Biochemist: A phenylalanine stands out at this site, on a target loop just past a helix. The target is a Roadblock/LAMTOR2 domain-containing protein from Ochrophyta, possibly just one domain of it, and the binder is a 90-residue minibinder.

Target sequence: MSGNQANEVDEVIKELKKNKGFHGFVIMNNDGIVIRHEQMEYKTAVHHAYLVLDLCAKAKDHIRQLFEAPENEVESLRLKTSFYEMIISQHGNFTLVVVQMEEAVIPKEAAAEAEEKKAE

Starting binder: NVEVSEETEEILRELILSVLRFIGKAPGPDGNFAVYIRLKSGKSVEIYIDPDTGDIRILVYNDKTGKILREYVFDGDELISKAYSEDDDQ

Predicted complex (target, then binder):
């Protein structure tokens, strides 16, 4: 699982893009360096990375104090607003943030059309 | 009722502030949000603003059953704790 991280990330991203409402992602390391991003400009990805890492660090710290170890470890976070949802997962030194829009459904025809263009 | 220590109350306030700071900087200035924190224990913590009262609510619940185990209500100045206990500890 950890030995082929680049392949695993690519496969996860491929599956995420199939979800209705998918609206981009950011992958960053613990220093806030954006490693990959899609459907957002780099400057926006850096802003998201900074905010998310800060929230995760504080949430983890507070949760560890509120509940008894070792079962007080945070597995994931999800933020939902009126307009979008943000799903946040941390594994080792990496953080994945996926953005989903409430009403923004990416049609499967558009995805199929993009694949046909590549095949041509 | 389950008593909340001063230490626990302060930690809950800091958690709330961390969430509010994030929301205030994130795109879409909208006070209608929920944050879900999943724990490895199989419990989750949900933090949201009650749309009827404006209070900040924190729910601790079992992920698989959805059973609410504890609720904290922050009305701006006071933290009120309520346990939804299977055990009648009081």
């Amino acid at each position: 699982m950890s030995g082929n991280q680049a392949n695993e990330v690519d496969e996860v991203i491929k599956e995420l893009k199939k979800n209705k409402g998918f609206h981009g992602f950011v992958i960053m390391n613990n220093d806030g360096i954006v490693i990959r991003h899609e459907q957002m400009e780099y400057k926006t990805a850096v802003h998201h990375a900074y905010l998310v890492l800060d929230l995760c660090a504080k949430a983890k710290d507070h949760i560890r104090q509120l509940f008894e170890a070792p079962e007080n470890e945070v597995e994931s976070l999800r933020l939902k607003t009126s307009f979008y949802e943000m799903i946040i997962s941390q594994h080792g030194n990496f953080t994945l943030v996926v953005v989903q829009m409430e009403e923004a459904v990416i049609p499967k025809e558009a995805a199929a059309e993009a694949e046909e263009k590549k095949a041509e | 009722n389950v008593e909340v220590s001063e230490e626990t109350e302060e930690i809950l306030r800091e958690l709330i502030l961390s969430v509010l700071r994030f929301i205030g900087k994130a795109p879409g200035p909208d006070g209608n949000f929920a944050v879900y924190i999943r724990l490895k224990s199989g419990k989750s913590v949900e933090i949201y603003i009650d749309p009827d009262t404006g209070d900040i609510r924190i729910l601790v619940y079992n992920d698989k059953t959805g059973k609410i185990l504890r609720e904290y209500v922050f009305d701006g100045d006071e933290l009120i704790s309520k346990a939804y206990s299977e055990d009648d500890d009081q």

How do they meet?

Structural biologist: Every structure and binding outcome here is a computed prediction, and none comes from an assay. That phenylalanine, Phe67, lies against the binder's Leu39, Val45 and Val60. The binder's first helix runs along the target's helical face from Leu51 to Leu66, while its first strand pairs with the target's backbone from Glu75 to Lys80. Each mutant is compared with the baseline, the best design so far.

Biochemist: What does K25L do, at the end of the binder's first helix?

Structural biologist: Predicted affinity is about unchanged, so the baseline stays. Leucine keeps lysine's backbone hydrogen bond to the target's His47 and its contact with Leu51. Neither appears to need a positive charge.

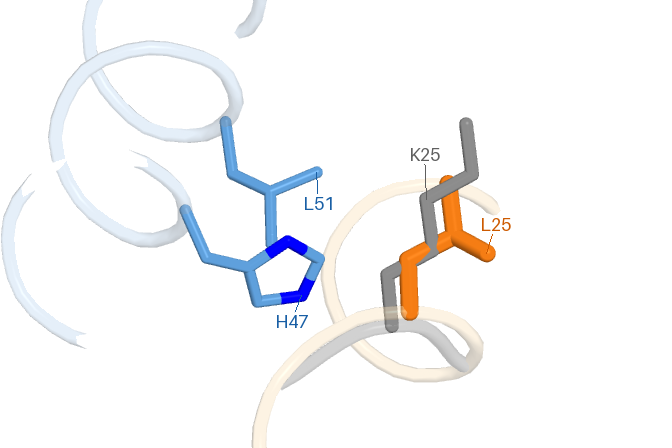
K25L beside the target's His47 and Leu51, with the old side chain gray, the new one orange and target residues blue. Each close-up shows one of several predicted models, with close polar atoms joined by dashes; the discussion ignores those that don't recur across predictions.

Biochemist: And N32K+R38N+L39Y, in and just before the first strand?

Structural biologist: That mutant is predicted to weaken binding. Lys32 loses asparagine's hydrogen bond to the target's Ser82. Asn38 keeps the strand pairing and adds a bond to Ser76, while the bulkier Tyr39 bonds to the backbone of Ile63 and reaches Asn72 and Glu73. The binder also sits differently, so new hydrogen bonds need not mean a better fit.

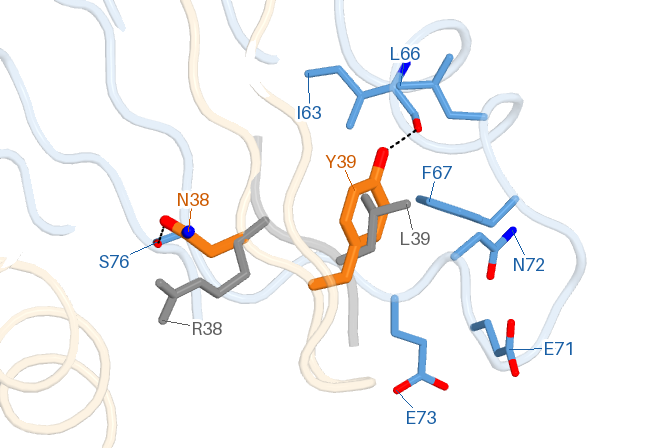
L39Y and R38N with the target's Ile63, Phe67, Asn72, Glu73 and Ser76.

Biochemist: How does E14A+F22V+A34Y fare?

Structural biologist: Predicted affinity falls. On the binder's helix, Phe22 spans a hydrophobic target patch of Leu51, Val52, Leu55, Leu79 and Met86, and the smaller valine misses Val52 and Met86. Backbone bonds to the target's His47 and Tyr84 also go, though the binder's Arg21 gains a salt bridge with Asp54. Ala14 and Tyr34 keep the old contacts, which makes valine the likeliest cause, without isolating it.

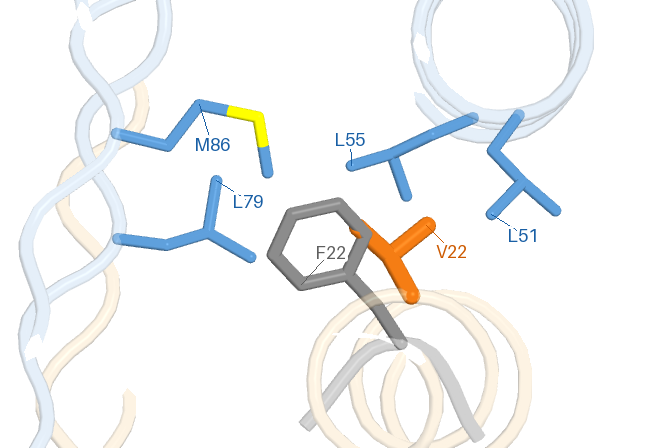
F22V with the target's Leu51, Leu55, Leu79 and Met86, the old binder laid onto the new pose.

Biochemist: What about I11V+A34T+R38F?

Structural biologist: It is predicted to strengthen binding and becomes the baseline. Val11 retains the helix's contacts with the target's His62, Gln65 and Leu66, and Thr34 still pairs with Lys80. Phe38 also keeps its backbone pairing, but its side chain lies against Ser76 and Arg78, where arginine lay against Glu75. An aromatic ring may suit the target's Arg78 better than another positive charge does. The binder's Ser18 also gains a hydrogen bond to His62, so the credit could lie in several places.

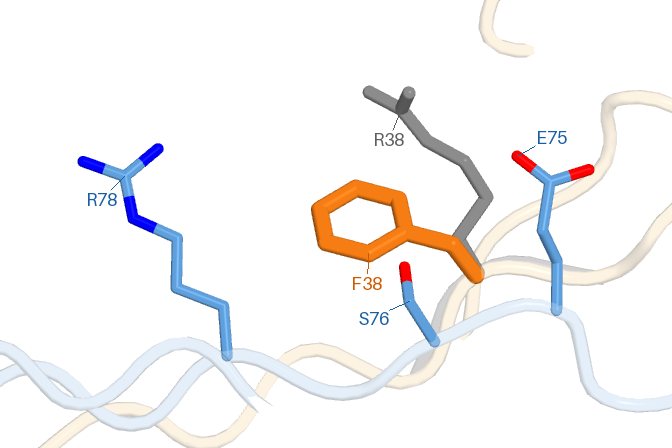
R38F with the target's Glu75, Ser76 and Arg78.

Biochemist: What happens with K40S, in the loop after that strand?

Structural biologist: The predicted effect is neutral, and Lys40 stays. Serine preserves the backbone pairing with the target's Glu73 and trades packing against that residue for a hydrogen bond to the backbone of Pro70. The changes may cancel.

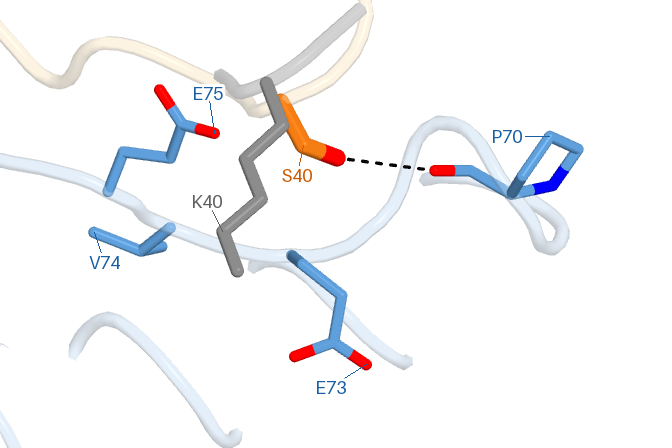
K40S with the target's Pro70, Glu73, Val74 and Glu75.

Biochemist: And L15Q, midway along the helix?

Structural biologist: Predicted affinity falls sharply. Leu15 rests against the target's His62, whereas glutamine ends up by His91, bonding to the backbone of Ser89 and Phe94. The binder has moved, and its Val11 leaves the target helix. I infer that a polar amide is poorly tolerated where the helices meet.

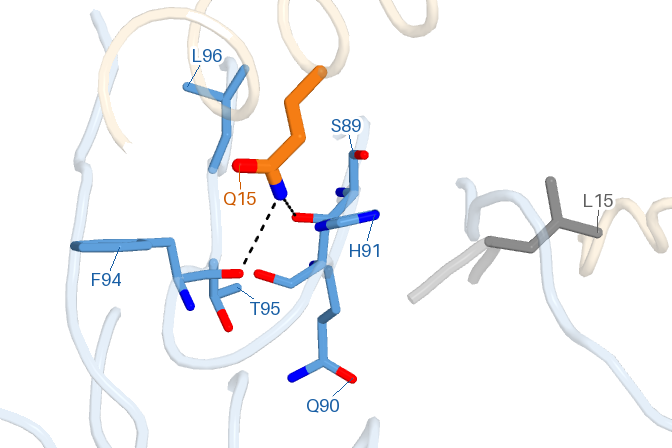
L15Q with the target's Ser89, His91 and Phe94, the old binder laid onto the new pose.

Biochemist: What does I37A do in the first strand?

Structural biologist: It is expected to reduce affinity. Isoleucine fits among the target's Ile63, Val74 and Leu77, which alanine only grazes. That probably leaves a hydrophobic space underfilled. The binder's hydrogen bonds from Ser18 to His62 and from Asn32 to Ser82 disappear too.

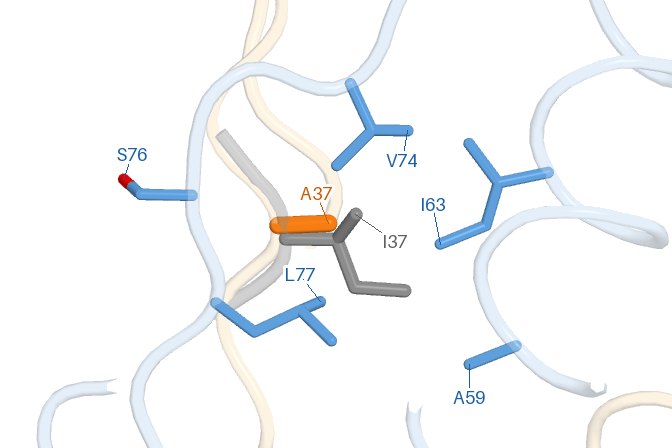
I37A with the target's Ile63, Val74 and Leu77.

Biochemist: And S41G, in the following loop?

Structural biologist: Predicted binding hardly changes, so the baseline stands. Glycine gives up most of serine's contact with the target's Glu71, and the binder's Phe38 comes away from Arg78. Neither contact seems decisive here, which is a reason for caution about my reading of that ring.

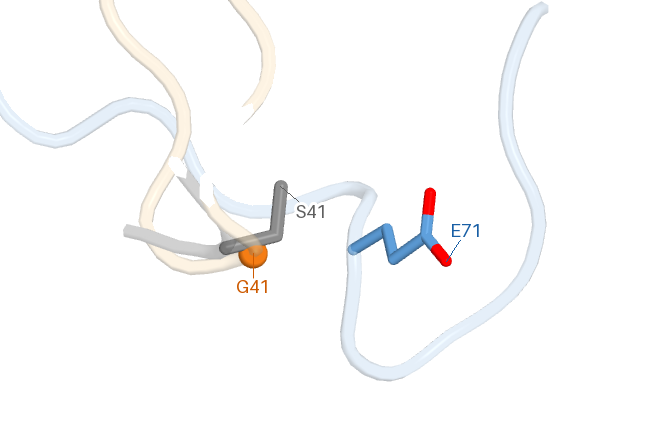
S41G beside the target's Glu71.

Biochemist: How about F22T?

Structural biologist: It is predicted to impair binding severely. The ring's contacts with the target's Leu51, Val52, Leu55 and Leu79 vanish, and the binder shifts so that Thr22 hydrogen-bonds to Ser76 and Arg78. As a lone mutation, it suggests that a small polar side chain cannot anchor the helix on that patch.

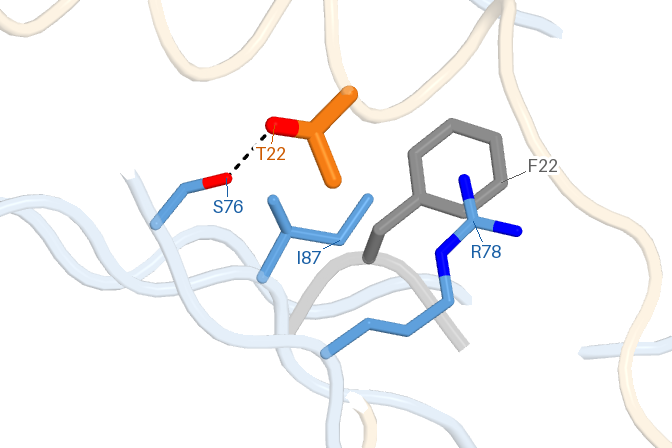
F22T with the target's Ser76, Arg78 and Ile87, the old binder laid onto the new pose.

Biochemist: What comes of V11K+F22M+F33A?

Structural biologist: The predicted effect is strongly negative. Lys11 bonds to the target's Gln65 but loses valine's contacts with His62 and Leu66. Met22 reaches the same residues as phenylalanine, and position 33 only brushes the target before and after. Removing the Phe33 ring might disturb the binder's own core, but the mutations cannot be judged separately.

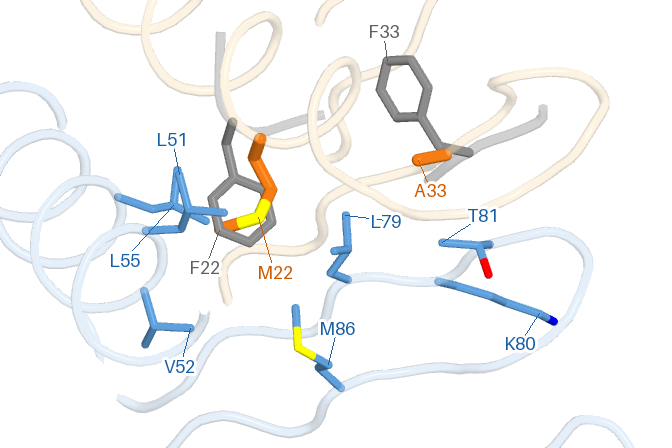
F22M and F33A with the target's Leu51, Val52, Leu55, Leu79, Lys80 and Thr81.

Biochemist: And L12P+I37R+K40E?

Structural biologist: Predicted affinity falls steeply. No reliable arrangement of the complex emerges, so I can only reason from the old contacts. Proline may disrupt the helix beside the target's Leu66, Arg37 would bring a charge among Ile63, Val74 and Leu77, and Glu40 would face the like charges of Glu73 and Glu75.

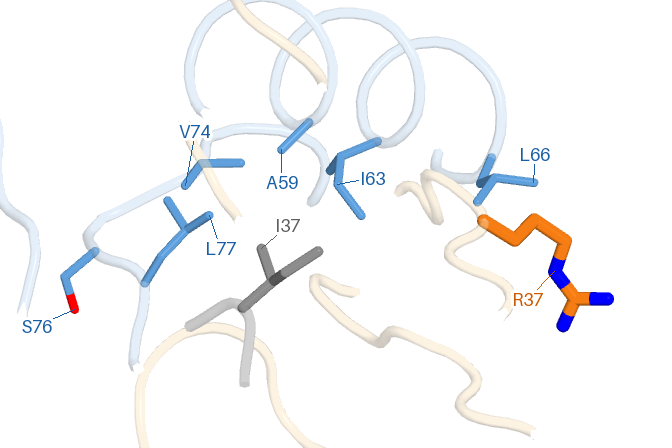
I37R with the target's Ile63, Val74 and Leu77, the mutant laid onto the earlier design's pose.

Biochemist: What about E14D+F22D+T34D?

Structural biologist: It is predicted to weaken binding greatly. Asp14 touches the target's His62 and Asp34 still pairs with Lys80, but Asp22 loses Val52 and Leu79 and sits near the target's Asp54. The binder also shifts. A carboxylate on a hydrophobic patch, beside another negative charge, is a plausible cause, though the other mutations may contribute.

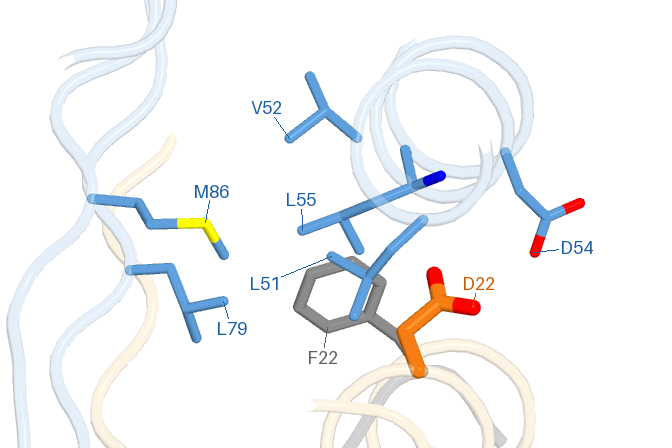
F22D with the target's Leu51, Val52, Asp54, Leu55 and Leu79.

Biochemist: What does A26L do, in the loop after the helix?

Structural biologist: It is expected to enhance affinity, and it joins the baseline. Alanine lightly touches the target's Leu51 and Tyr84, and leucine extends that reach to Leu79 and Met86. It may cover more of the hydrophobic patch's edge. Its contacts remain faint, however, and the binder's Phe22 loses Leu79, so they explain the gain only in part.

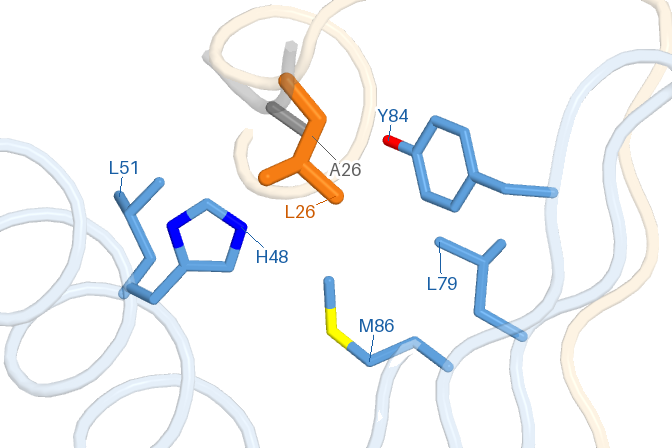
A26L with the target's Leu51, Leu79, Tyr84 and Met86.

Biochemist: How does L12N+T34A+E71D compare?

Structural biologist: Predicted affinity stays level, and none of these is kept. On the helix, Asn12 still meets the target's Leu66. Ala34 keeps the pairing with Lys80, which uses only backbone atoms. The binder's own position 71, on its fourth strand, has no lasting target contact either way.

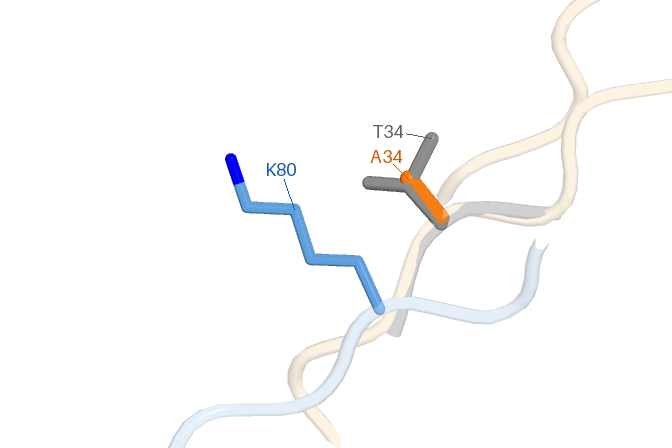
T34A beside the target's Lys80.

Biochemist: And L12N+K25R+T34A?

Structural biologist: The predicted effect is neutral, leaving the baseline in place. Asn12 now only skims the target's Leu66, Ala34 pairs as before, and Arg25 reproduces lysine's contacts with His47 and Leu51. The binder's Pro27 picks up the target's His48 with no evident net benefit.

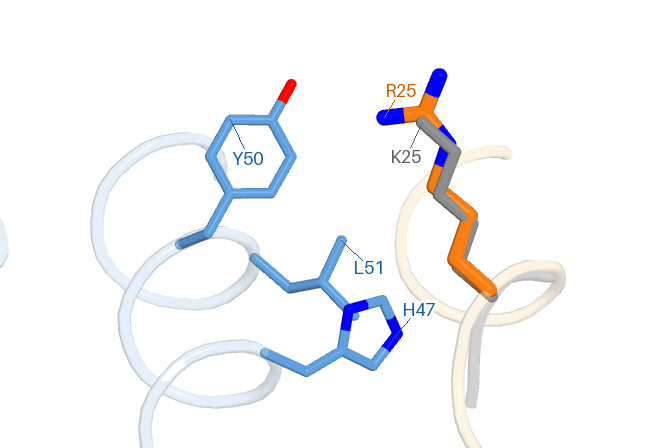
K25R with the target's His47, Tyr50 and Leu51.

Biochemist: What about L12A?

Structural biologist: It is predicted to impair binding. Alanine scarcely reaches the target's Leu66, so lost packing may matter. Yet asparagine was tolerated in combination even with a similarly faint contact, so the contacts alone do not explain the difference.

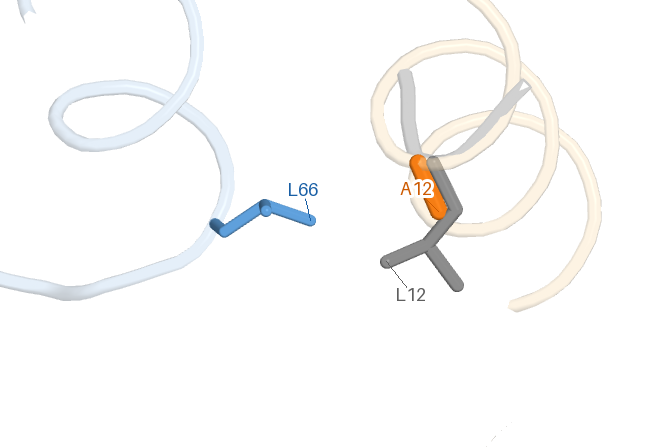
L12A beside the target's Leu66.

Biochemist: And K25R+F38M+K40W?

Structural biologist: Predicted affinity is much the same, so the baseline holds. Arg25 again behaves like lysine. Met38 keeps the strand pairing and touches the target's Ser76 but loses Arg78, while Trp40 retains lysine's contacts and adds a hydrogen bond to the backbone of Val74. These positions may accept varied side chains because much of their contact is through the backbone.

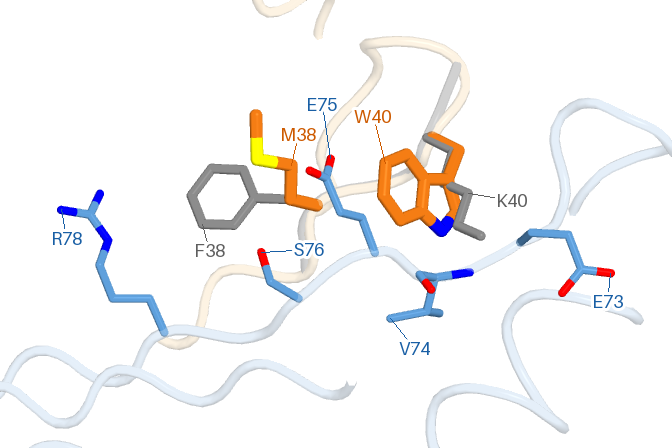
F38M and K40W with the target's Glu73, Val74, Glu75, Ser76 and Arg78.

Biochemist: Which design is best overall?

Structural biologist: The one carrying I11V+A26L+A34T+R38F. Its predicted binding is far stronger than the starting design's, and its interface is modelled with confidence.

Final binder: NVEVSEETEEVLRELILSVLRFIGKLPGPDGNFTVYIFLKSGKSVEIYIDPDTGDIRILVYNDKTGKILREYVFDGDELISKAYSEDDDQ

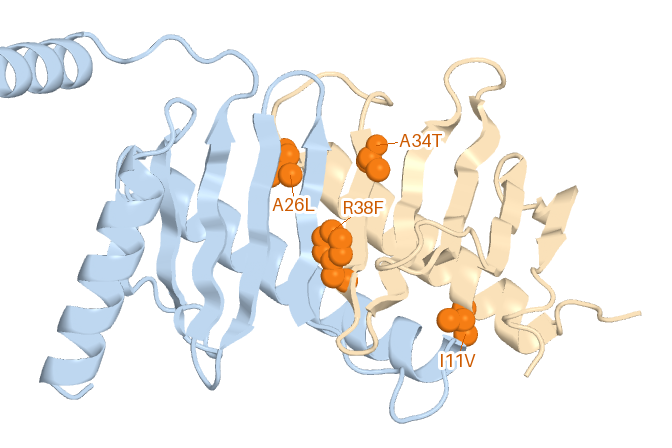
The whole final complex, with the target pale blue, the binder pale orange and the side chains that differ from the start as orange spheres.

Biochemist: So what does this target want from a binder?

Structural biologist: The predictions favor a strand paired with the target's backbone from Glu73 to Lys80, with hydrophobic side chains alongside. On that binder strand, Ile37 supplies nonpolar bulk against the target's Ile63, Val74 and Leu77, and Leu39 meets Phe67. On the binder's helix, they favor leucine at 15 against His62 and a large hydrophobic ring at 22 against Leu51, Val52 and Leu55. Val11 and Leu12 cover the target's Leu66, and leucine is preferred to alanine at binder position 26.

Binder positions 25, 34, 38, 40 and 41 allow more variety. The predictions argue against polar residues at 15 or 22 and against shrinking 12 or 37 to alanine. Less certainly, since the evidence comes from combined mutations, they also disfavor charge at 11, 22 or 37 and proline within the helix.